Side-chain changes in a minibinder against a peptidase M15C domain-containing protein

The target is a peptidase M15C domain-containing protein, possibly just one domain of it: MKNPAKLPLPRMEANNRAAPEGDQPERAVPPDGDKYAAELRGVIDRSFLLSERHKGQHNRADRSRGHPTLLEFERKLIKRFAKLGVPMFAHCVYRDDVEQQRLYVKGLSKAKPGQSAHNHGFAVDIVHGTKAWDLTRKQWDLVGHIGKEVAASMGVQVVWGGDWSFYDPAHWELANWRDIGRSL

The starting binder: MKKSKSEEELQEDFNDVALVIVFNLFRLLSLTDDPEKRATYRAMLKILASLSPEVEEYQGPAYFEQ

Co-folded model of the target and the binder:
């Protein structure tokens, strides 16, 4: 069993049970010599992280209809990357039915209007500020690992598009978004 | 009865096709280690952005500034 134990969380007891507010927030910082150390170095860009261009990138996504849990996940994920020096931003959150239809008929999405988590504000696409989607497979694996750690710290189940057969590694969504839409 | 498409409508059709190519170029970049193929895919991304403001906005101008 070799799951993410290689990216240690020194505060194991500080998982969701330990309440996030009083804890030291260094749970997702990879240690030196970690499995992802080379990948992390390849995506750090501290000067761009502080740039006005990167600040403006955070305005790209339409969050007006984002579910509060999804938006908190995005915020924590982006902040975690920023603490590591990695300038990530949300490229998309909400997408209306017209845009979804356009993507569907062009083969860019497998979901019909109303059938994408983006249509209901339950998904976010997270990309790199200077590399966009141009990350290596191993660099995307680092993104996936960090996102899953953030979700675990929140006690939230997410789905990462990097685990799909239709590989979509920027994509994150709430795992039960169809049930949330029904207001169980 | 149908009219030929205006230049603006043709540009919009081009932008849609270009975005499909862009999505696939980024997927190819994530799967390939061959430096010549990677350089070619990045050159194609640059060309598509130069031909379409929508594609440039989608990729992000910072992507081409290094």

All structures and binding effects here are computed, and none has been measured.

1. The first mutant is L31D, in the binder's first helix, where the leucine only grazes target R137. Predicted affinity improves over the starting design. D31 forms a salt bridge with R137, and binder Q66 picks up contact with target T130. An acid probably suits this positive neighbour better than a hydrocarbon does. This becomes the working design.

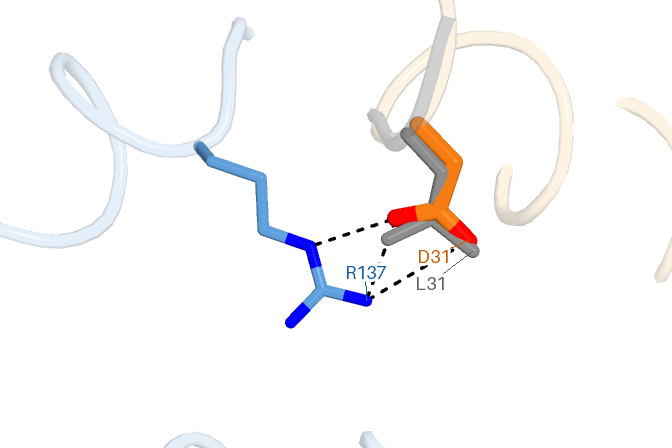
L31D beside target R137, with the old side chain in gray, the new one in orange and target residues in blue. Dashes in these pictures mark polar contacts in a single prediction; the text goes by what most predictions agree on, which may be fewer bonds.

2. Next door, S30A replaces a serine that lightly touches target L135, R137 and Y167. The predicted outcome for target engagement is an improvement. Alanine makes the same light contacts, while binder F26 loses target A132, Y63 gains it, and binder R38 loses its salt bridge to target D134. These shifts offer no clear explanation, but alanine's greater helix propensity may help. S30A is kept.

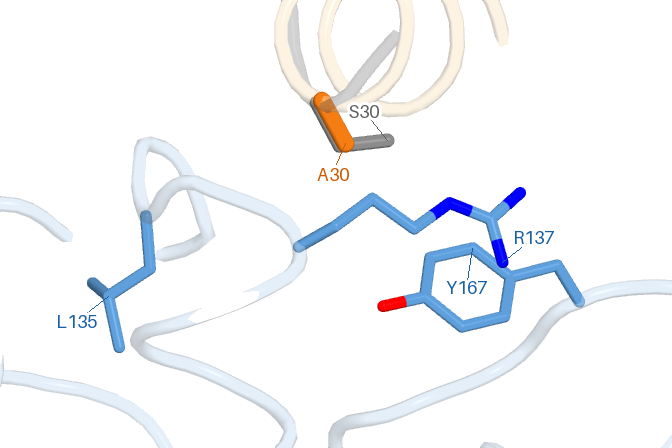
S30A with target L135, R137 and Y167.

3. F23W enlarges a first-helix aromatic that has no steady target contact in the working design. Under this change, predicted binding is essentially unaffected. The tryptophan packs against target D168, and the binder's R38 bridge returns. There seems to be room for a bigger ring but little reward for it, so F23 stays.

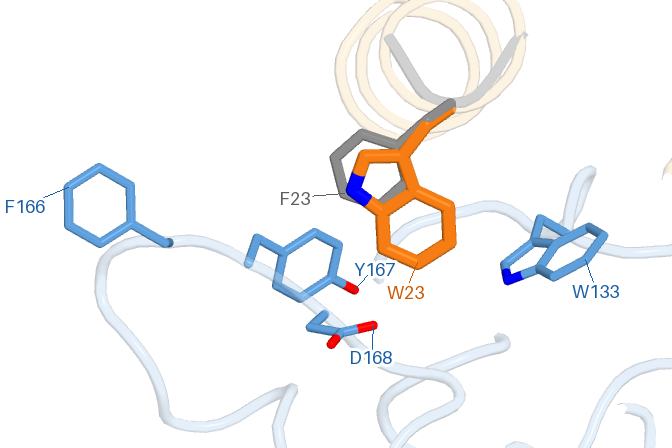
F23W with target W133, F166, Y167 and D168.

4. L29H changes a first-helix leucine that just brushes target D134. If tested, it is expected to come out behind the working design. Histidine packs and hydrogen-bonds with D134, and other contacts appear, but binder F26 loses its packing on that aspartate. The hydrogen bond may not repay the loss of leucine's hydrophobic packing. L29 stays.

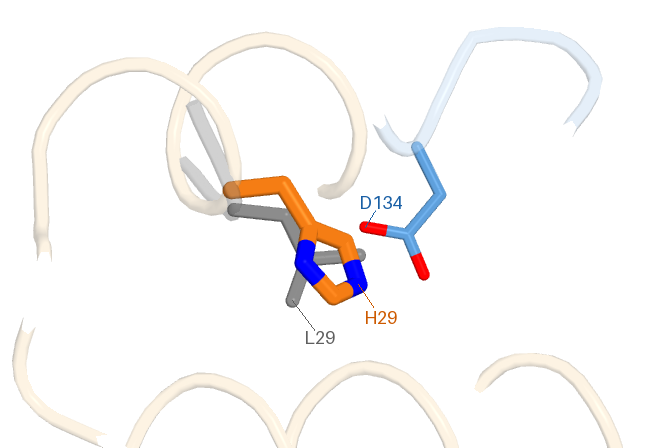
L29H beside target D134.

5. D31V/E57R replaces two binder acids: D31, paired with target R137, and E57 in the third helix, paired with target R60. This mutant loses a great deal of predicted affinity. Both salt bridges vanish, with V31 barely reaching R137 and R57 making no steady contact. Losing charge complementarity at two arginines is the likely cause, though the cost cannot be divided between the changes. Neither is kept.

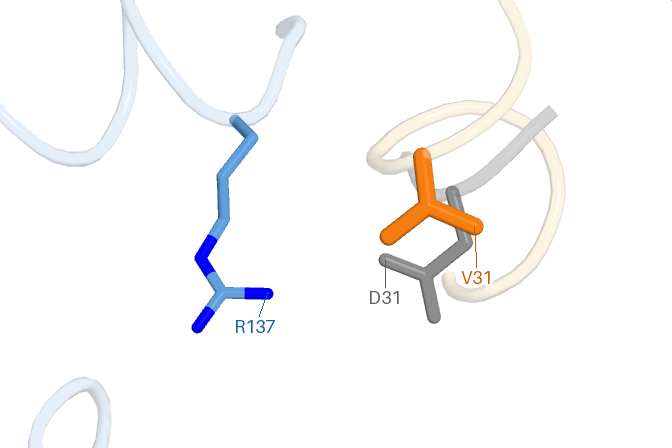
D31V beside target R137.

6. I47E/Y58F pairs a second-helix position that has no steady target contact with a third-helix tyrosine that packs on target H91 and W133 and hydrogen-bonds to H91 through its backbone. Predicted affinity improves on the working design. F58 retains all those contacts, so the hydroxyl looks dispensable, and E47 stays off the interface. Binder D16 gains target L103, and R38 bridges to target D134 again. Neither change can be credited alone, and both are carried forward.

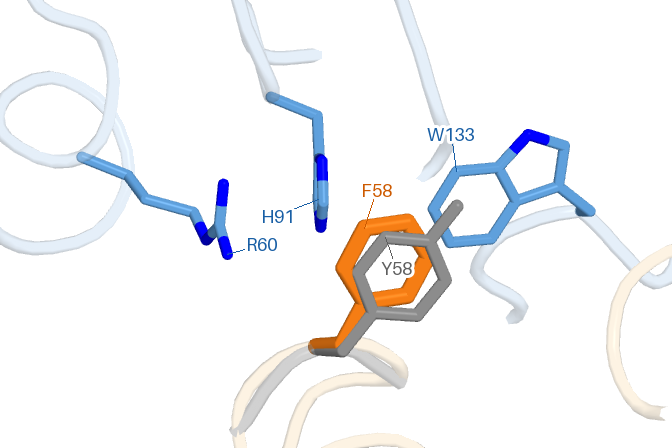
Y58F with target R60, H91 and W133.

7. L29S puts a small polar residue in place of the binder leucine at the edge of target D134. The predicted outcome is a large loss. No reliable bound arrangement emerges, so there are no new contacts to read. Since histidine also does worse, leucine's hydrophobic bulk may support the binder's own packing here. The working design is unchanged.

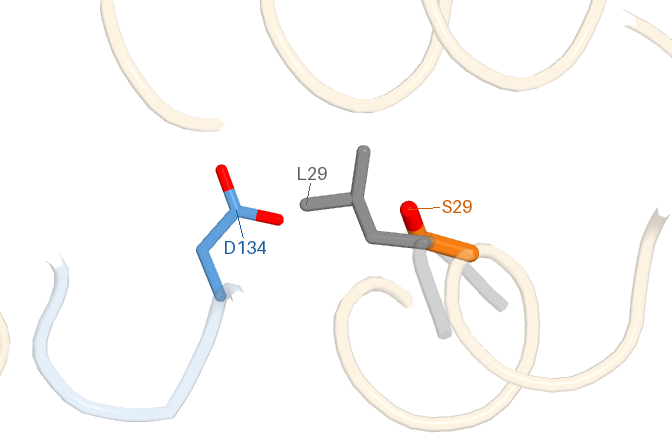
L29S beside target D134.

8. E56Y/Q59V alters the third helix, where E56 has no steady target contact and Q59 skims target A132 and W133. With these changes, modelled binding is better. Y56 and V59 touch no more than their predecessors did. Binder Y63 gains target T130, while binder E12 loses packing on target R102, and D16 on target L103 and L108. The contacts do not explain the gain or say which change supplies it. Both join the working design.

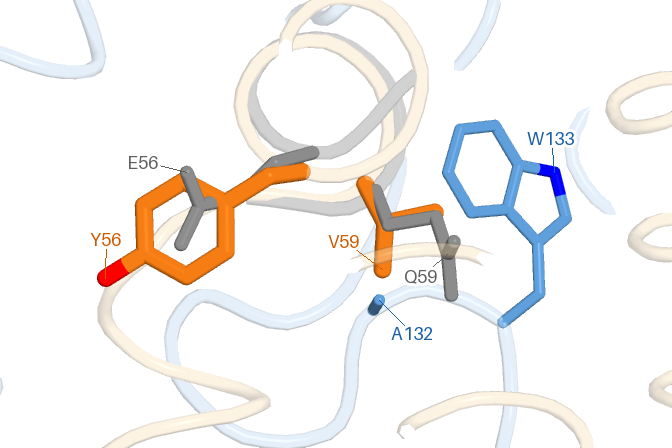
Q59V and E56Y with target A132 and W133.

9. F23Y/R38P changes the phenylalanine, which now packs on target L108 and W133, and the second-helix arginine bridged to target D134. In a test, it is predicted to finish about level with the working design. Y23 only brushes target F166, Y167 and D168, P38 has no steady contact, and binder Y63 loses target T130. Both positions seem tolerant, even with proline in a helix, although opposing effects could cancel. The pair is not kept.

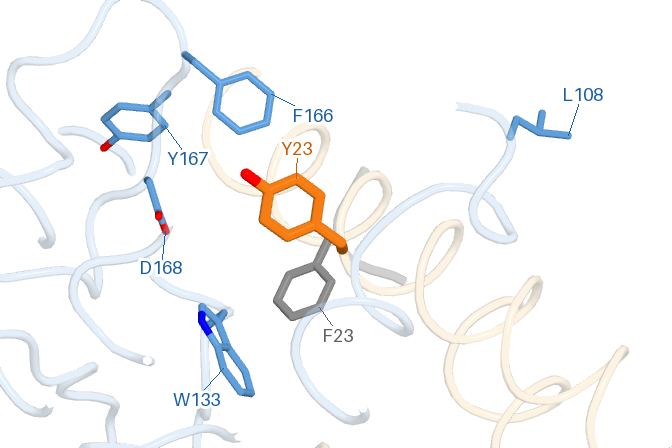
F23Y with target L108, W133, F166, Y167 and D168.

10. F26M/Y63F changes two binder aromatics. F26, in the first helix, packs on target W133 and D134, while Y63, in the fourth, lies along target T130, K131, A132 and D134 and hydrogen-bonds to D134. The mutant loses much of its predicted affinity. M26 keeps only W133, and F63 loses A132 and the hydrogen bond. Both changes remove an interaction with D134, which plausibly explains the drop without showing which matters more. Both are discarded.

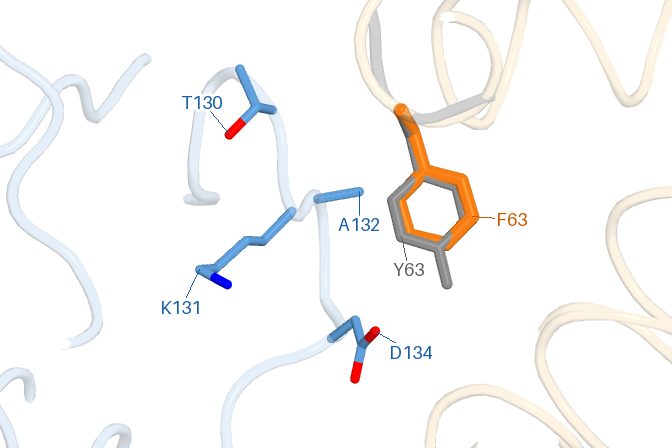
Y63F with target T130, K131, A132 and D134.

11. R38L, on its own, replaces one of the binder arginines bridged to target D134. Predicted affinity shows no real departure from the working design. The leucine makes no steady target contact. This bridge has come and gone across earlier mutants and looks expendable, perhaps because binder R42 also pairs with D134. R38 is left in place.

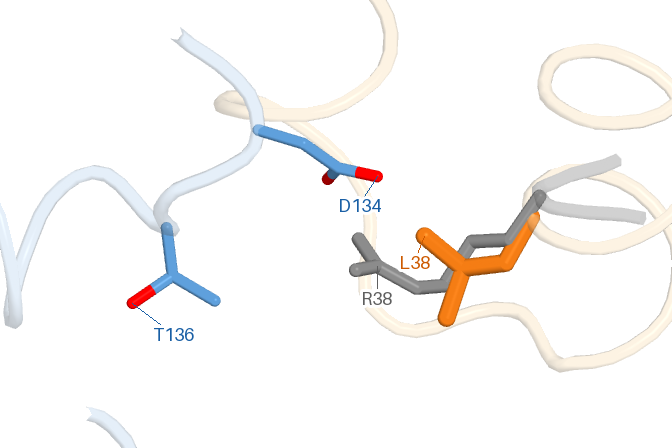
R38L with target D134 and T136.

12. R27Y/F58M changes a first-helix arginine that packs on target F166 and hydrogen-bonds to the backbone of target Y167, along with the phenylalanine on target H91 and W133. The predicted outcome is no appreciable change. Y27 still bonds to that backbone but packs on Y167 instead of F166. M58 preserves the packing and the backbone bond to H91. The replacements probably do much the same jobs as the originals, and neither is adopted.

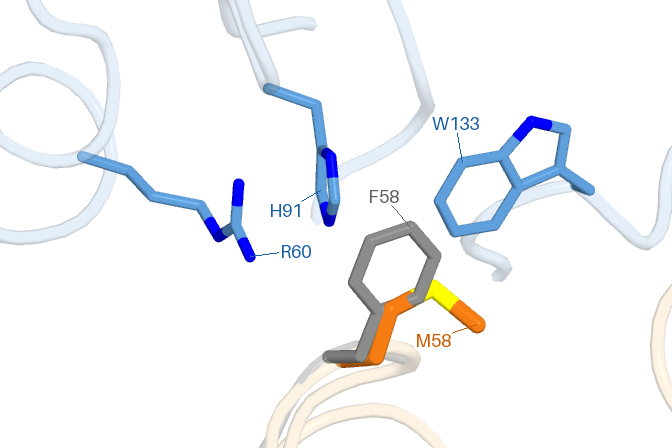
F58M with target R60, H91 and W133.

13. F26V shrinks the binder ring lying on target W133 and D134. Under this change, predicted binding is worse. Valine holds W133 but loses D134, as methionine did, and new contacts from binder L29 to target D134 and A30 to target Y167 do not make up the difference. The broad ring probably spans this surface better than either aliphatic side chain. F26 stays.

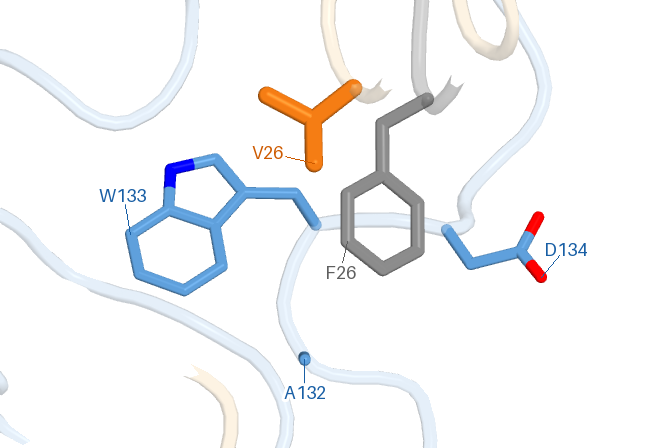
F26V with target A132, W133 and D134.

14. R38E/R42E reverses the charge of both second-helix arginines that bridge to target D134. If tested, it is expected to fall far behind the working design. The complex cannot be modelled with confidence. Because R38L is tolerated, the likely causes are loss of R42, repulsion between the new acids and D134, or both. R42 is never changed alone, so these cannot be separated. Both arginines stay.

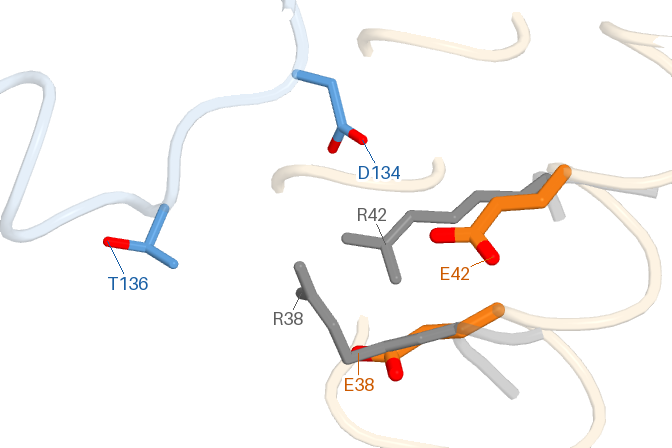
R42E and R38E with target D134 and T136.

15. E12A trims a first-helix glutamate that forms a salt bridge with target R102. The mutant keeps roughly the same predicted affinity. Alanine has no steady target contact, so the bridge seems to add little, as is common for ion pairs exposed to water. The change is not kept.

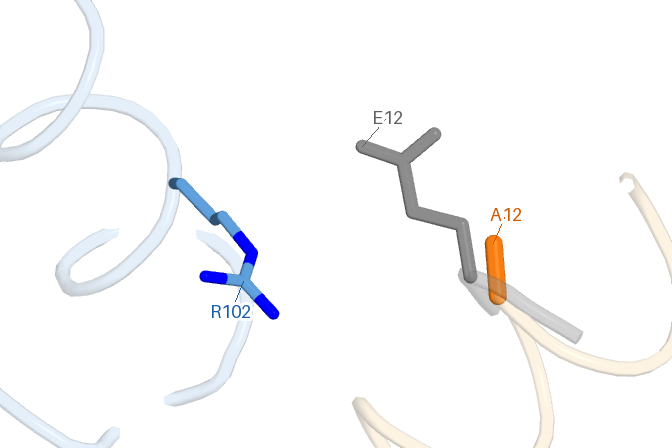
E12A beside target R102.

The best design overall is mutant 8, which carries S30A/L31D/I47E/E56Y/Y58F/Q59V. It is predicted to bind far better than the starting design, and its interface is modelled with confidence.

Its sequence: MKKSKSEEELQEDFNDVALVIVFNLFRLLADTDDPEKRATYRAMLKELASLSPEVYEFVGPAYFEQ

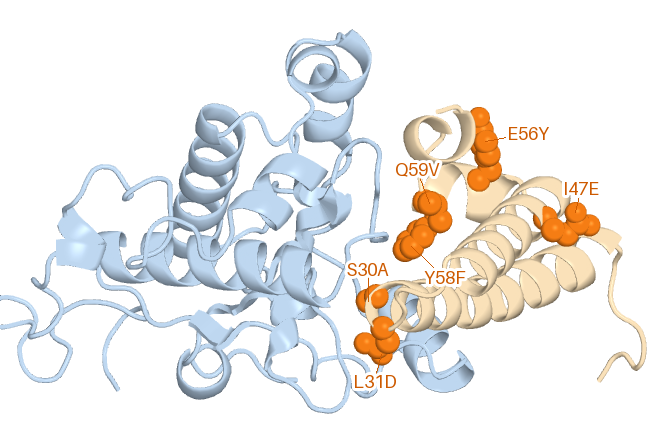
The final complex, with the target in pale blue, the binder in pale orange and side chains that differ from the start as orange spheres.

The predictions favor a binder built around the target's T130 to R137 stretch, especially W133 and D134. They favor phenylalanine at binder position 26 to cover both residues, and leucine at 29. Tyrosine at 63 and arginine at 42 give D134 a hydrogen bond and a salt bridge, though the evidence for each comes from a double mutant. Beside target R137, they favor aspartate at 31 and alanine at 30, whose backbone hydrogen-bonds to that of R137 in the final model.

At binder position 58, a sizeable nonpolar side chain suits target H91 and W133, with phenylalanine and methionine making the same contacts. Binder positions 12, 23, 27 and 38 tolerate at least some substitution. Binder D16, V20, A62 and E65 meet target K106, L108, F48 and R53 respectively, but their importance is untested.

The predictions disfavor polar residues at 29, valine in place of the ring at 26, acids at both 38 and 42, and the paired changes D31V/E57R and F26M/Y63F. An added contact alone is a poor guide, since L29H gains a hydrogen bond and is still predicted to bind worse.